Changing a minibinder against a Tenacibaculum ricin B lectin domain-containing protein

The target is a ricin B lectin domain-containing protein from Tenacibaculum.

Target sequence: MGMSSSRRYGSPPIQTITMVTTSTESDWKVRHAGSVGAIKWHALGNTYERNMPEINLSSSAGRKKIIIESSKGLNGLYCLGNGLTTLDLTNNPSLVYLSCTDNFLNILDVSKNNRLLQINCKYNSNLTKIHVNQNQLDILNGVTPQPDDWSWIKDPSATYVLKQ

Starting binder sequence: MSEEERRRAVEEILERFRELAERYAPGNEEIRSLLFGQALEALTNYISVKEADRKLEEVLASQ

Predicted complex (target, then binder):
Amino acid sequence: MGMSSSRRYGSPPIQTITMVTTSTESDWKVRHAGSVGAIKWHALGNTYERNMPEINLSSSAGRKKIIIESSKGLNGLYCLGNGLTTLDLTNNPSLVYLSCTDNFLNILDVSKNNRLLQINCKYNSNLTKIHVNQNQLDILNGVTPQPDDWSWIKDPSATYVLKQ
Amino acid sequence: MSEEERRRAVEEILERFRELAERYAPGNEEIRSLLFGQALEALTNYISVKEADRKLEEVLASQ
């Protein structure tokens, strides 16, 4: 018997965000995660069906993977000071607002986030490359006008680089 | 920036957060968390994320 799948009938694919953190906080959480739909989190074998669960990371040293799933995708994510070493946004095209300030990112790829209007990635001292698509780069270089509410903030040491 | 200017900037952000949270966030956790995150982001221009988080939580506790 075949099972109904949203993908087999043209439903949008589930969107995901993957994080890797070195935090050992017992009450780790992001400060905002917003969607027009439900949000589900996966971390350390646990599942949370809330927008901003407190996740106990104190039982594991080292790098921990945290996965966010949403059928409608996140439109906003404020993950400030979360000990992030990786933030993979390539499967959440719905994102409009991002703050990932005060983390340990060394690369950030927003080339799949065509709706992104506002980003703050300051205080990531090792972040050297922010991968963007051509439309984003044209706006950043002044080739095309900035949309209303556009605000892209980075450390001076980071450079916007076209994703090939 | 002087220490006095830094302290004044922090106080202005905390007061704006308090006013917005009282006006727009009663009973709405998504709006409350958005306002919290925006205030936290603004505060990190002046103080650490941990100190900013503590100060914002103190504002909420005083309501």

All structures and effects described here are computed predictions, and none has been confirmed by experiment.

Is changing the binder's E to S at position 30, S to L at 33 and L to A at 34 expected to enhance or reduce affinity? It is expected to reduce it greatly. In the parent sequence, these second-helix residues meet the region around target H32: E30 grazes it, S33 hydrogen-bonds to it and rests on target M52, and L34 bonds to it through the backbone while lying against target H32 and Y78. The mutant has no reliable bound position. Losing a hydroxyl and a sizeable nonpolar side chain could explain this, but the changes cannot be judged separately.

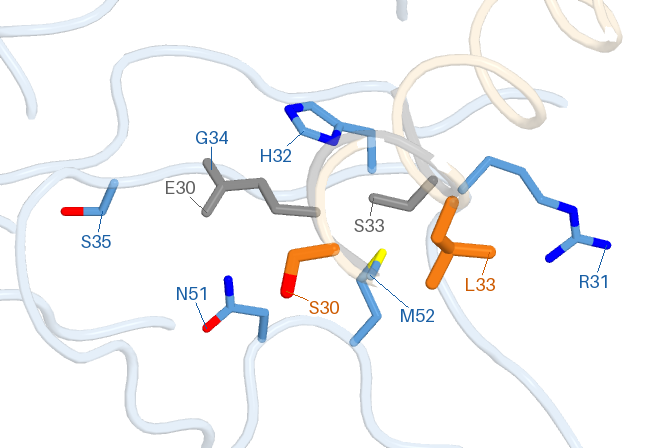
S to L at 33 and E to S at 30 are overlaid on the parent pose near target H32, G34 and M52, with old side chains gray, new ones orange and target residues blue. These views use one predicted model apiece and draw its polar contacts as dashes; some don't hold up in repeat predictions, and the text doesn't count them.

Does V to T at position 49 bring about stronger binding than that of the parent sequence? No, predicted binding weakens sharply. V49, in the binder's third helix, nestles against target G81 and D102, and with threonine no clear binding mode emerges. The two side chains are similar in shape, so the likely cost is putting a hydroxyl where a methyl group fits.

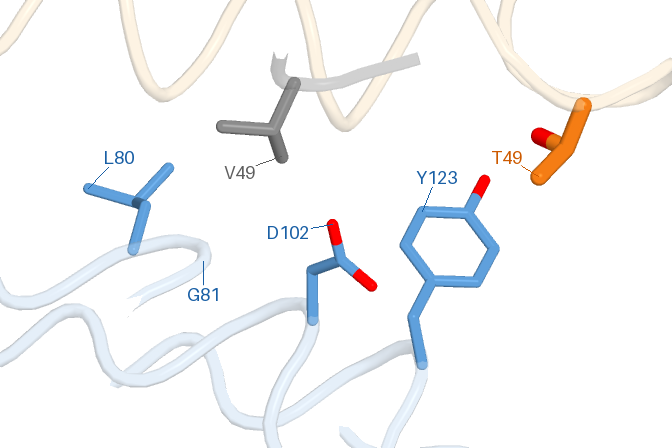
V to T at 49 is overlaid on the parent pose beside target L80, G81 and D102.

Does the mutant with F to Y at position 36 gain or lose affinity? It is predicted to lose a great deal. The binder's F36, in the second helix, lies against target R31, and the mutant cannot be placed with confidence. Tyrosine keeps the aromatic ring, so the contacts do not explain the loss.

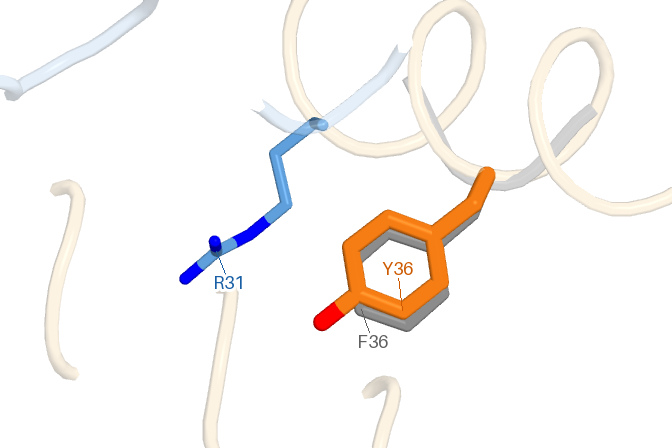
F to Y at 36 is overlaid on the parent pose next to target R31.

How would you classify N to E at position 45 with D to Y at 53: enhancing, neutral or detrimental? The pair is strongly detrimental to modelled affinity. Binder N45 hydrogen-bonds to target K122, and binder D53, in the third helix, forms a salt bridge with target R31. The mutant's placement is uncertain. Tyrosine removes the charge that pairs with the arginine, a plausible cause, though the longer side chain at 45 may contribute.

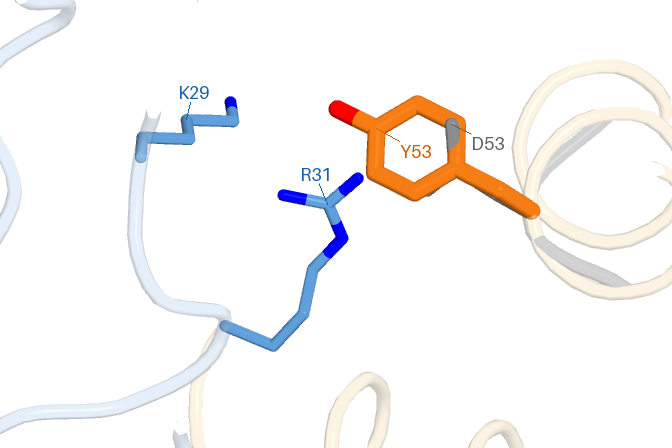
D to Y at 53 is overlaid on the parent pose near target K29 and R31.

True or false: L to F at position 34, L to V at 40 and V to F at 49 together strengthen binding? False; predicted binding gets much weaker. Binder L34 touches target H32 and Y78, binder L40 touches target R31 and L80, and binder V49 meets target G81 and D102. No dependable complex emerges, perhaps because the rings crowd their sites while the shorter valine leaves a gap.

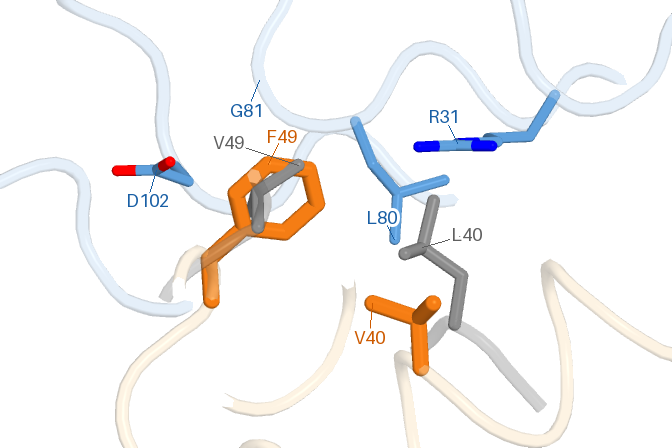
V to F at 49 and L to V at 40 appear with target R31, L80, G81 and D102.

Is L to V at position 40 with V to A at 49 expected to be affinity-enhancing or affinity-reducing? It is expected to be strongly reducing. Both changes shorten binder side chains that cover the patch around target L80 and G81, and the mutant finds no convincing fit. This patch probably needs filling, although either change could account for the loss.

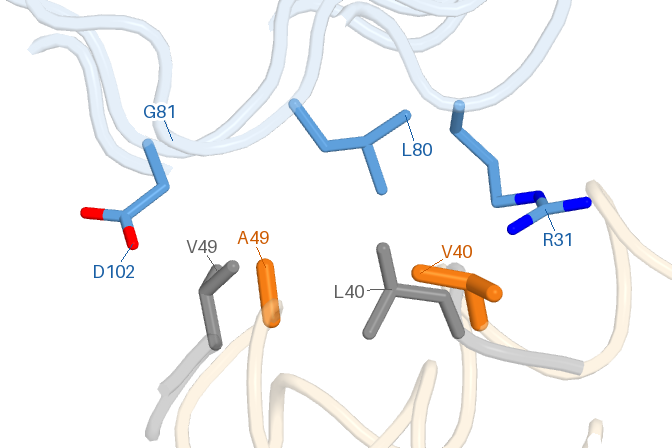
V to A at 49 and L to V at 40 appear with target R31, L80, G81 and D102.

Does E to T at position 30 make binding stronger? No, computed binding is far weaker, and the bound position is unresolved. Binder E30 only brushes target H32, G34, S35 and N51, so its contacts offer little explanation. Threonine's lower preference for helices might play a part.

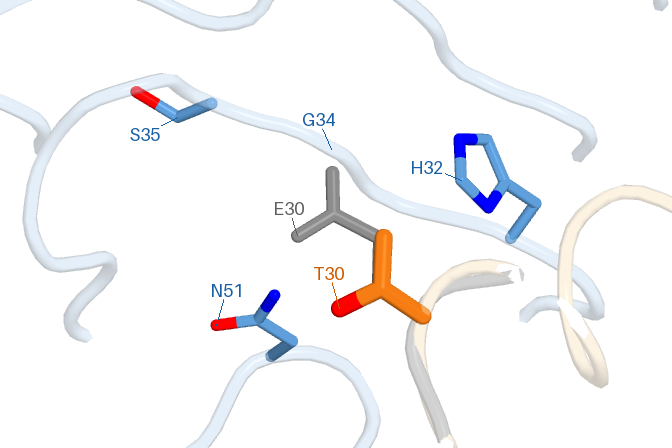
E to T at 30 is overlaid on the parent pose near target H32, G34, S35 and N51.

Does the mutant with Q to I at position 63 gain or lose affinity? It gains substantially in the prediction and becomes the parent sequence. This last binder residue sits in a loop and makes no lasting target contact in either form. Elsewhere, binder L34 picks up a contact with target Y97, but how the distant change produces the gain is unclear.

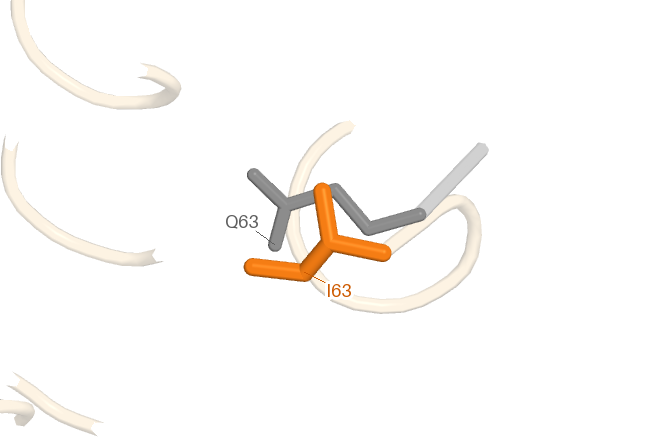
Q to I at 63 is shown, with no target residue close enough to draw.

On this new parent sequence, is F to Y at position 36 enhancing, neutral or detrimental? It is again highly detrimental to predicted affinity. Binder F36 still leans on target R31, and adding the hydroxyl again leaves no trustworthy pose. Having I63 in the binder does not make up for it.

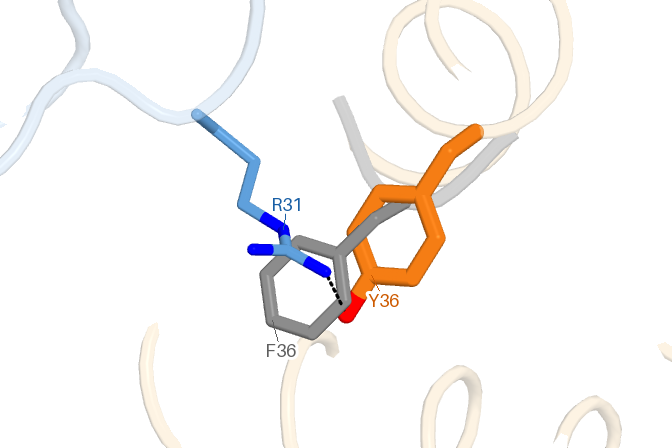
F to Y at 36 appears beside target R31.

True or false: P to K at position 26, Q to M at 38 and I to Q at 63 together strengthen binding? False; modelled binding falls steeply. Methionine at 38, in the second helix, rests on target Y78 as glutamine does, and loop positions 26 and 63 have no steady partner before or after. Binder E30 gains a hydrogen bond to the backbone of target S35, so the contacts do not account for the fall. Undoing the favorable change at 63 is one possible cause.

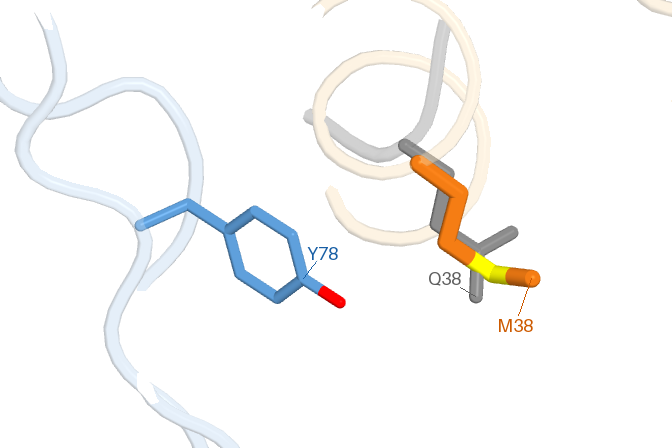
Q to M at 38 appears beside target Y78.

Is E to M at position 30 with E to R at 41 expected to enhance or reduce affinity? A large reduction is expected. Binder E30 only skims the target, but E41, also in the second helix, hydrogen-bonds to target S99 and N120 and lies against target L80. The mutant cannot be docked reliably. Arginine is longer, oppositely charged and a hydrogen-bond donor, so it probably cannot stand in for glutamate, though the change at 30 may also hurt.

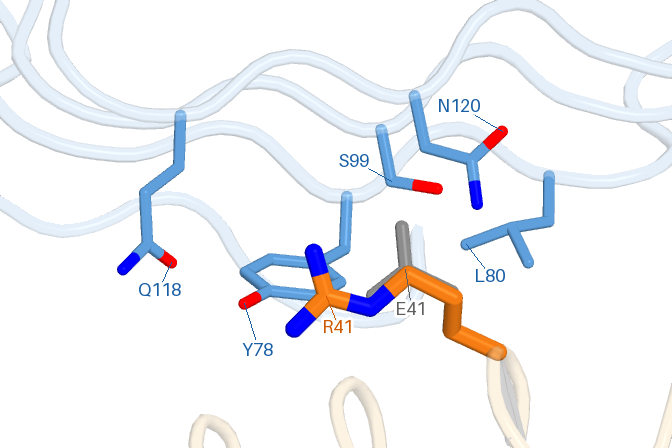
E to R at 41 is overlaid on the parent pose near target L80, S99 and N120.

Does F to Y at position 36 with N to D at 45 bring about stronger binding than that of the parent sequence? Yes, stronger binding is predicted, and both changes are carried forward. Binder Y36 keeps the contact with target R31. At 45, the hydrogen bond to target K122 becomes a salt bridge, joined by a hydrogen bond to target Y123. Tyrosine alone does badly on the same parent, so the aspartate makes the difference, probably by pairing its charge with the lysine. Whether tyrosine adds anything beside it is unknown.

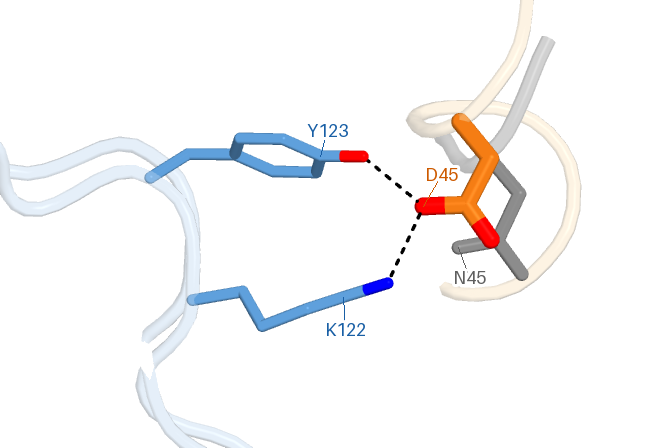
N to D at 45 appears with target K122 and Y123.

Does the mutant with L to W at position 40 and E to Q at 41 gain or lose affinity? It is predicted to lose heavily, with no settled binding mode. Tryptophan may be too bulky for the space that binder L40 fills against target R31 and L80. Glutamine replaces an acceptor oxygen with a donor group, which could disturb the bonds from binder E41 to target S99 and N120. Either or both may be responsible.

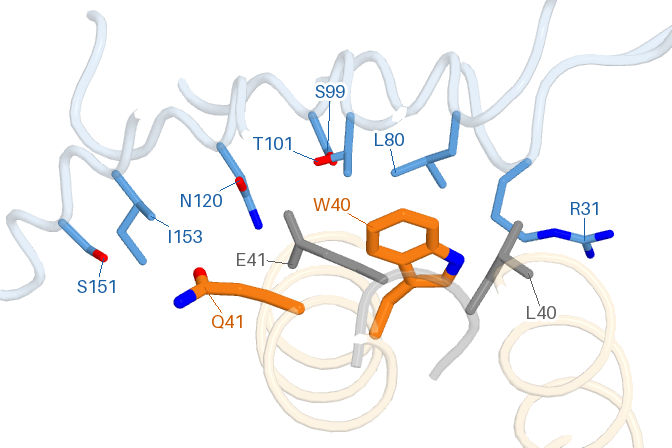
E to Q at 41 and L to W at 40 appear with target R31, L80, S99 and N120.

How would you classify A to G at position 52: enhancing, neutral or detrimental? It is very detrimental to computed affinity. Binder A52 has no persistent target contact, yet the mutant's pose is doubtful. Glycine can loosen a helix, and the third helix may be sensitive to that in this particular sequence, but the contacts give no answer.

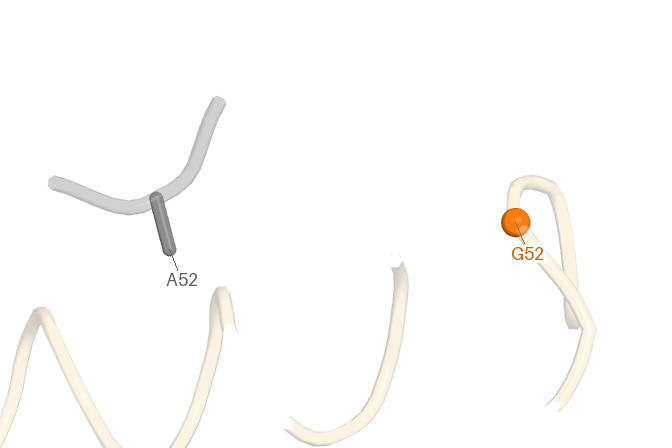
A to G at 52 is overlaid on the parent pose, with no target residue close enough to draw.

True or false: E to I at position 30, S to E at 33 and L to Q at 34 together strengthen binding? False; binding is predicted to be much weaker. Binder S33 and L34 fit around target H32, flanked by target M52 and Y78, with binder E30 at the edge. The mutant has no credible placement. A larger, charged residue at 33 and a polar one at 34 may suit this partly nonpolar patch poorly, though no change is isolated.

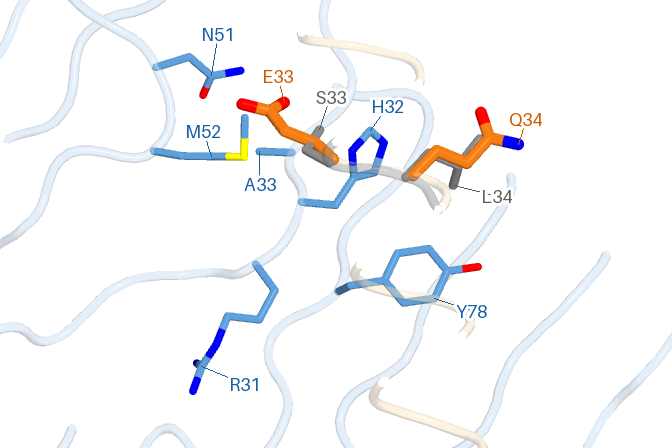
S to E at 33 and L to Q at 34 are overlaid on the parent pose near target H32, M52 and Y78.

Is Y to D at position 36 expected to be affinity-enhancing or affinity-reducing? It is expected to be markedly reducing. The aspartate still touches target R31 and even forms a salt bridge with it, but the binder shifts on the target. A broad ring against the arginine seems to support the interface in a way that a short acid cannot.

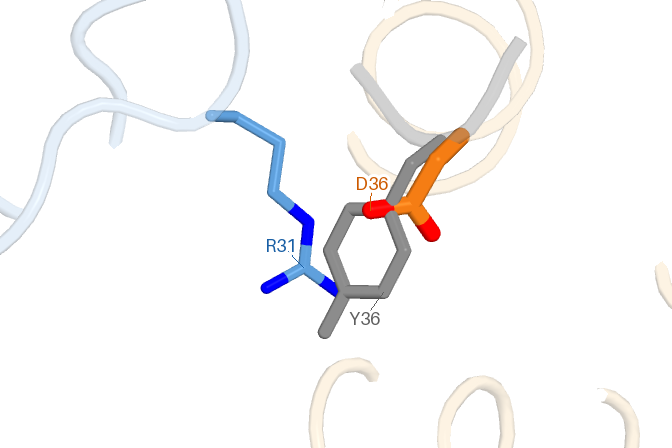
Y to D at 36 appears beside target R31.

Do T to S at position 44, A to G at 52 and K to L at 55 together bring about stronger binding? Yes, predicted binding improves, and all three are kept. Serine at 44, in the second helix, lightly brushes target L80, T101, D102 and Y123, just as threonine does. Third-helix positions 52 and 55 still make no regular contact, while binder V49 now also reaches target L80. A small repacking of the helices could explain the gain, but no single change can be credited. Glycine at 52, harmful alone, is tolerated in this company.

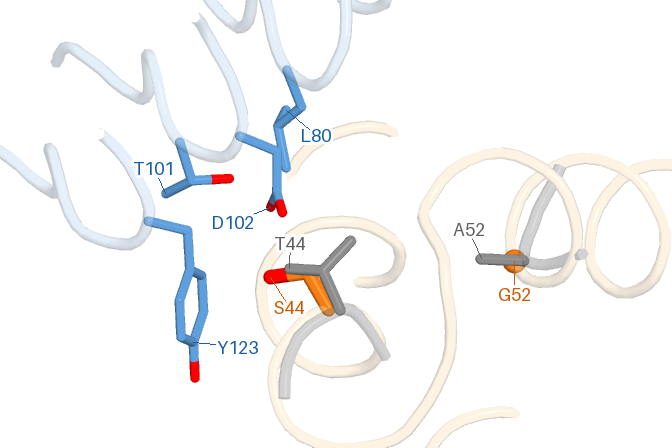
T to S at 44 and A to G at 52 appear with target L80, T101, D102 and Y123.

Does the mutant with D to G at position 53 gain or lose affinity? It suffers a large predicted loss and can no longer be positioned with confidence. The change removes the salt bridge between binder D53 and target R31. It also puts a second glycine beside binder G52, which may weaken the third helix.

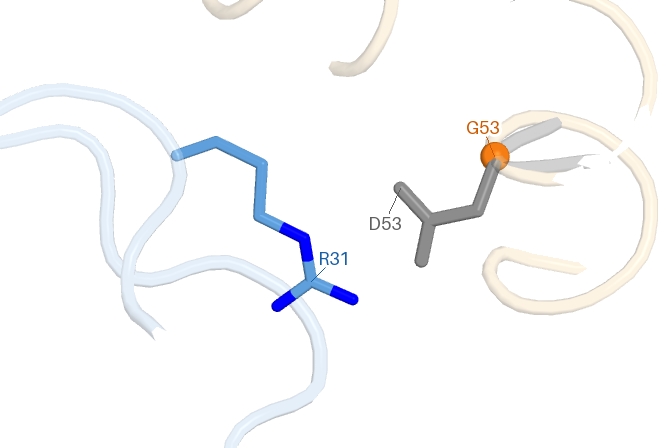
D to G at 53 is overlaid on the parent pose beside target R31.

The best design overall carries F to Y at position 36, T to S at 44, N to D at 45, A to G at 52, K to L at 55 and Q to I at 63. It is predicted to bind far better than the starting design, and its interface is modelled with confidence.

Final binder sequence: MSEEERRRAVEEILERFRELAERYAPGNEEIRSLLYGQALEALSDYISVKEGDRLLEEVLASI

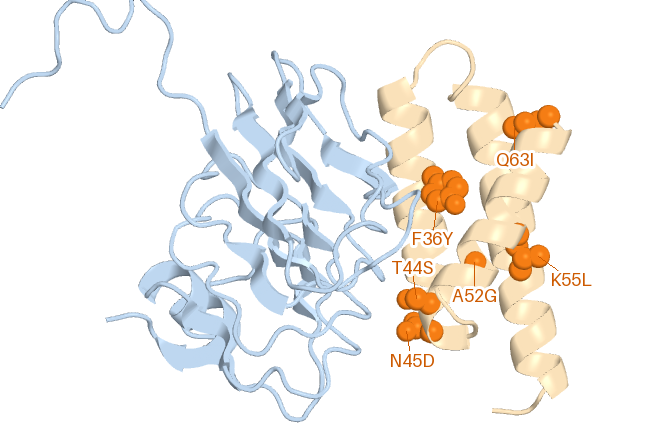
The whole final complex shows the target in pale blue and the binder in pale orange, with side chains that differ from the start as orange spheres.

The predictions favor a binder whose second and third helices place acids opposite the target's polar and basic groups: E41 at target S99 and N120, D45 at target K122 and Y123, and D53 at target R31. In the final model, binder K50 also pairs with target E25. Around these, they favor a small hydrogen-bonding serine at 33 and a leucine at 34 against target H32, an aromatic ring at 36 against target R31, and medium-sized nonpolar residues, L40 and V49, around target L80. Binder E30 and Q38 complete the surface at target G34 and Y78, respectively.

The predictions argue against threonine at 30 or 49, trading the ring at 36 for aspartate, and removing the acid at 53. Resizing 40 and 49 or replacing 33, 34 and 41 also fares poorly, though that evidence comes only from combined changes. Context matters as well: tyrosine at 36 and glycine at 52 are tolerated only alongside other changes, and isoleucine at 63 is favored without any steady contact with the target.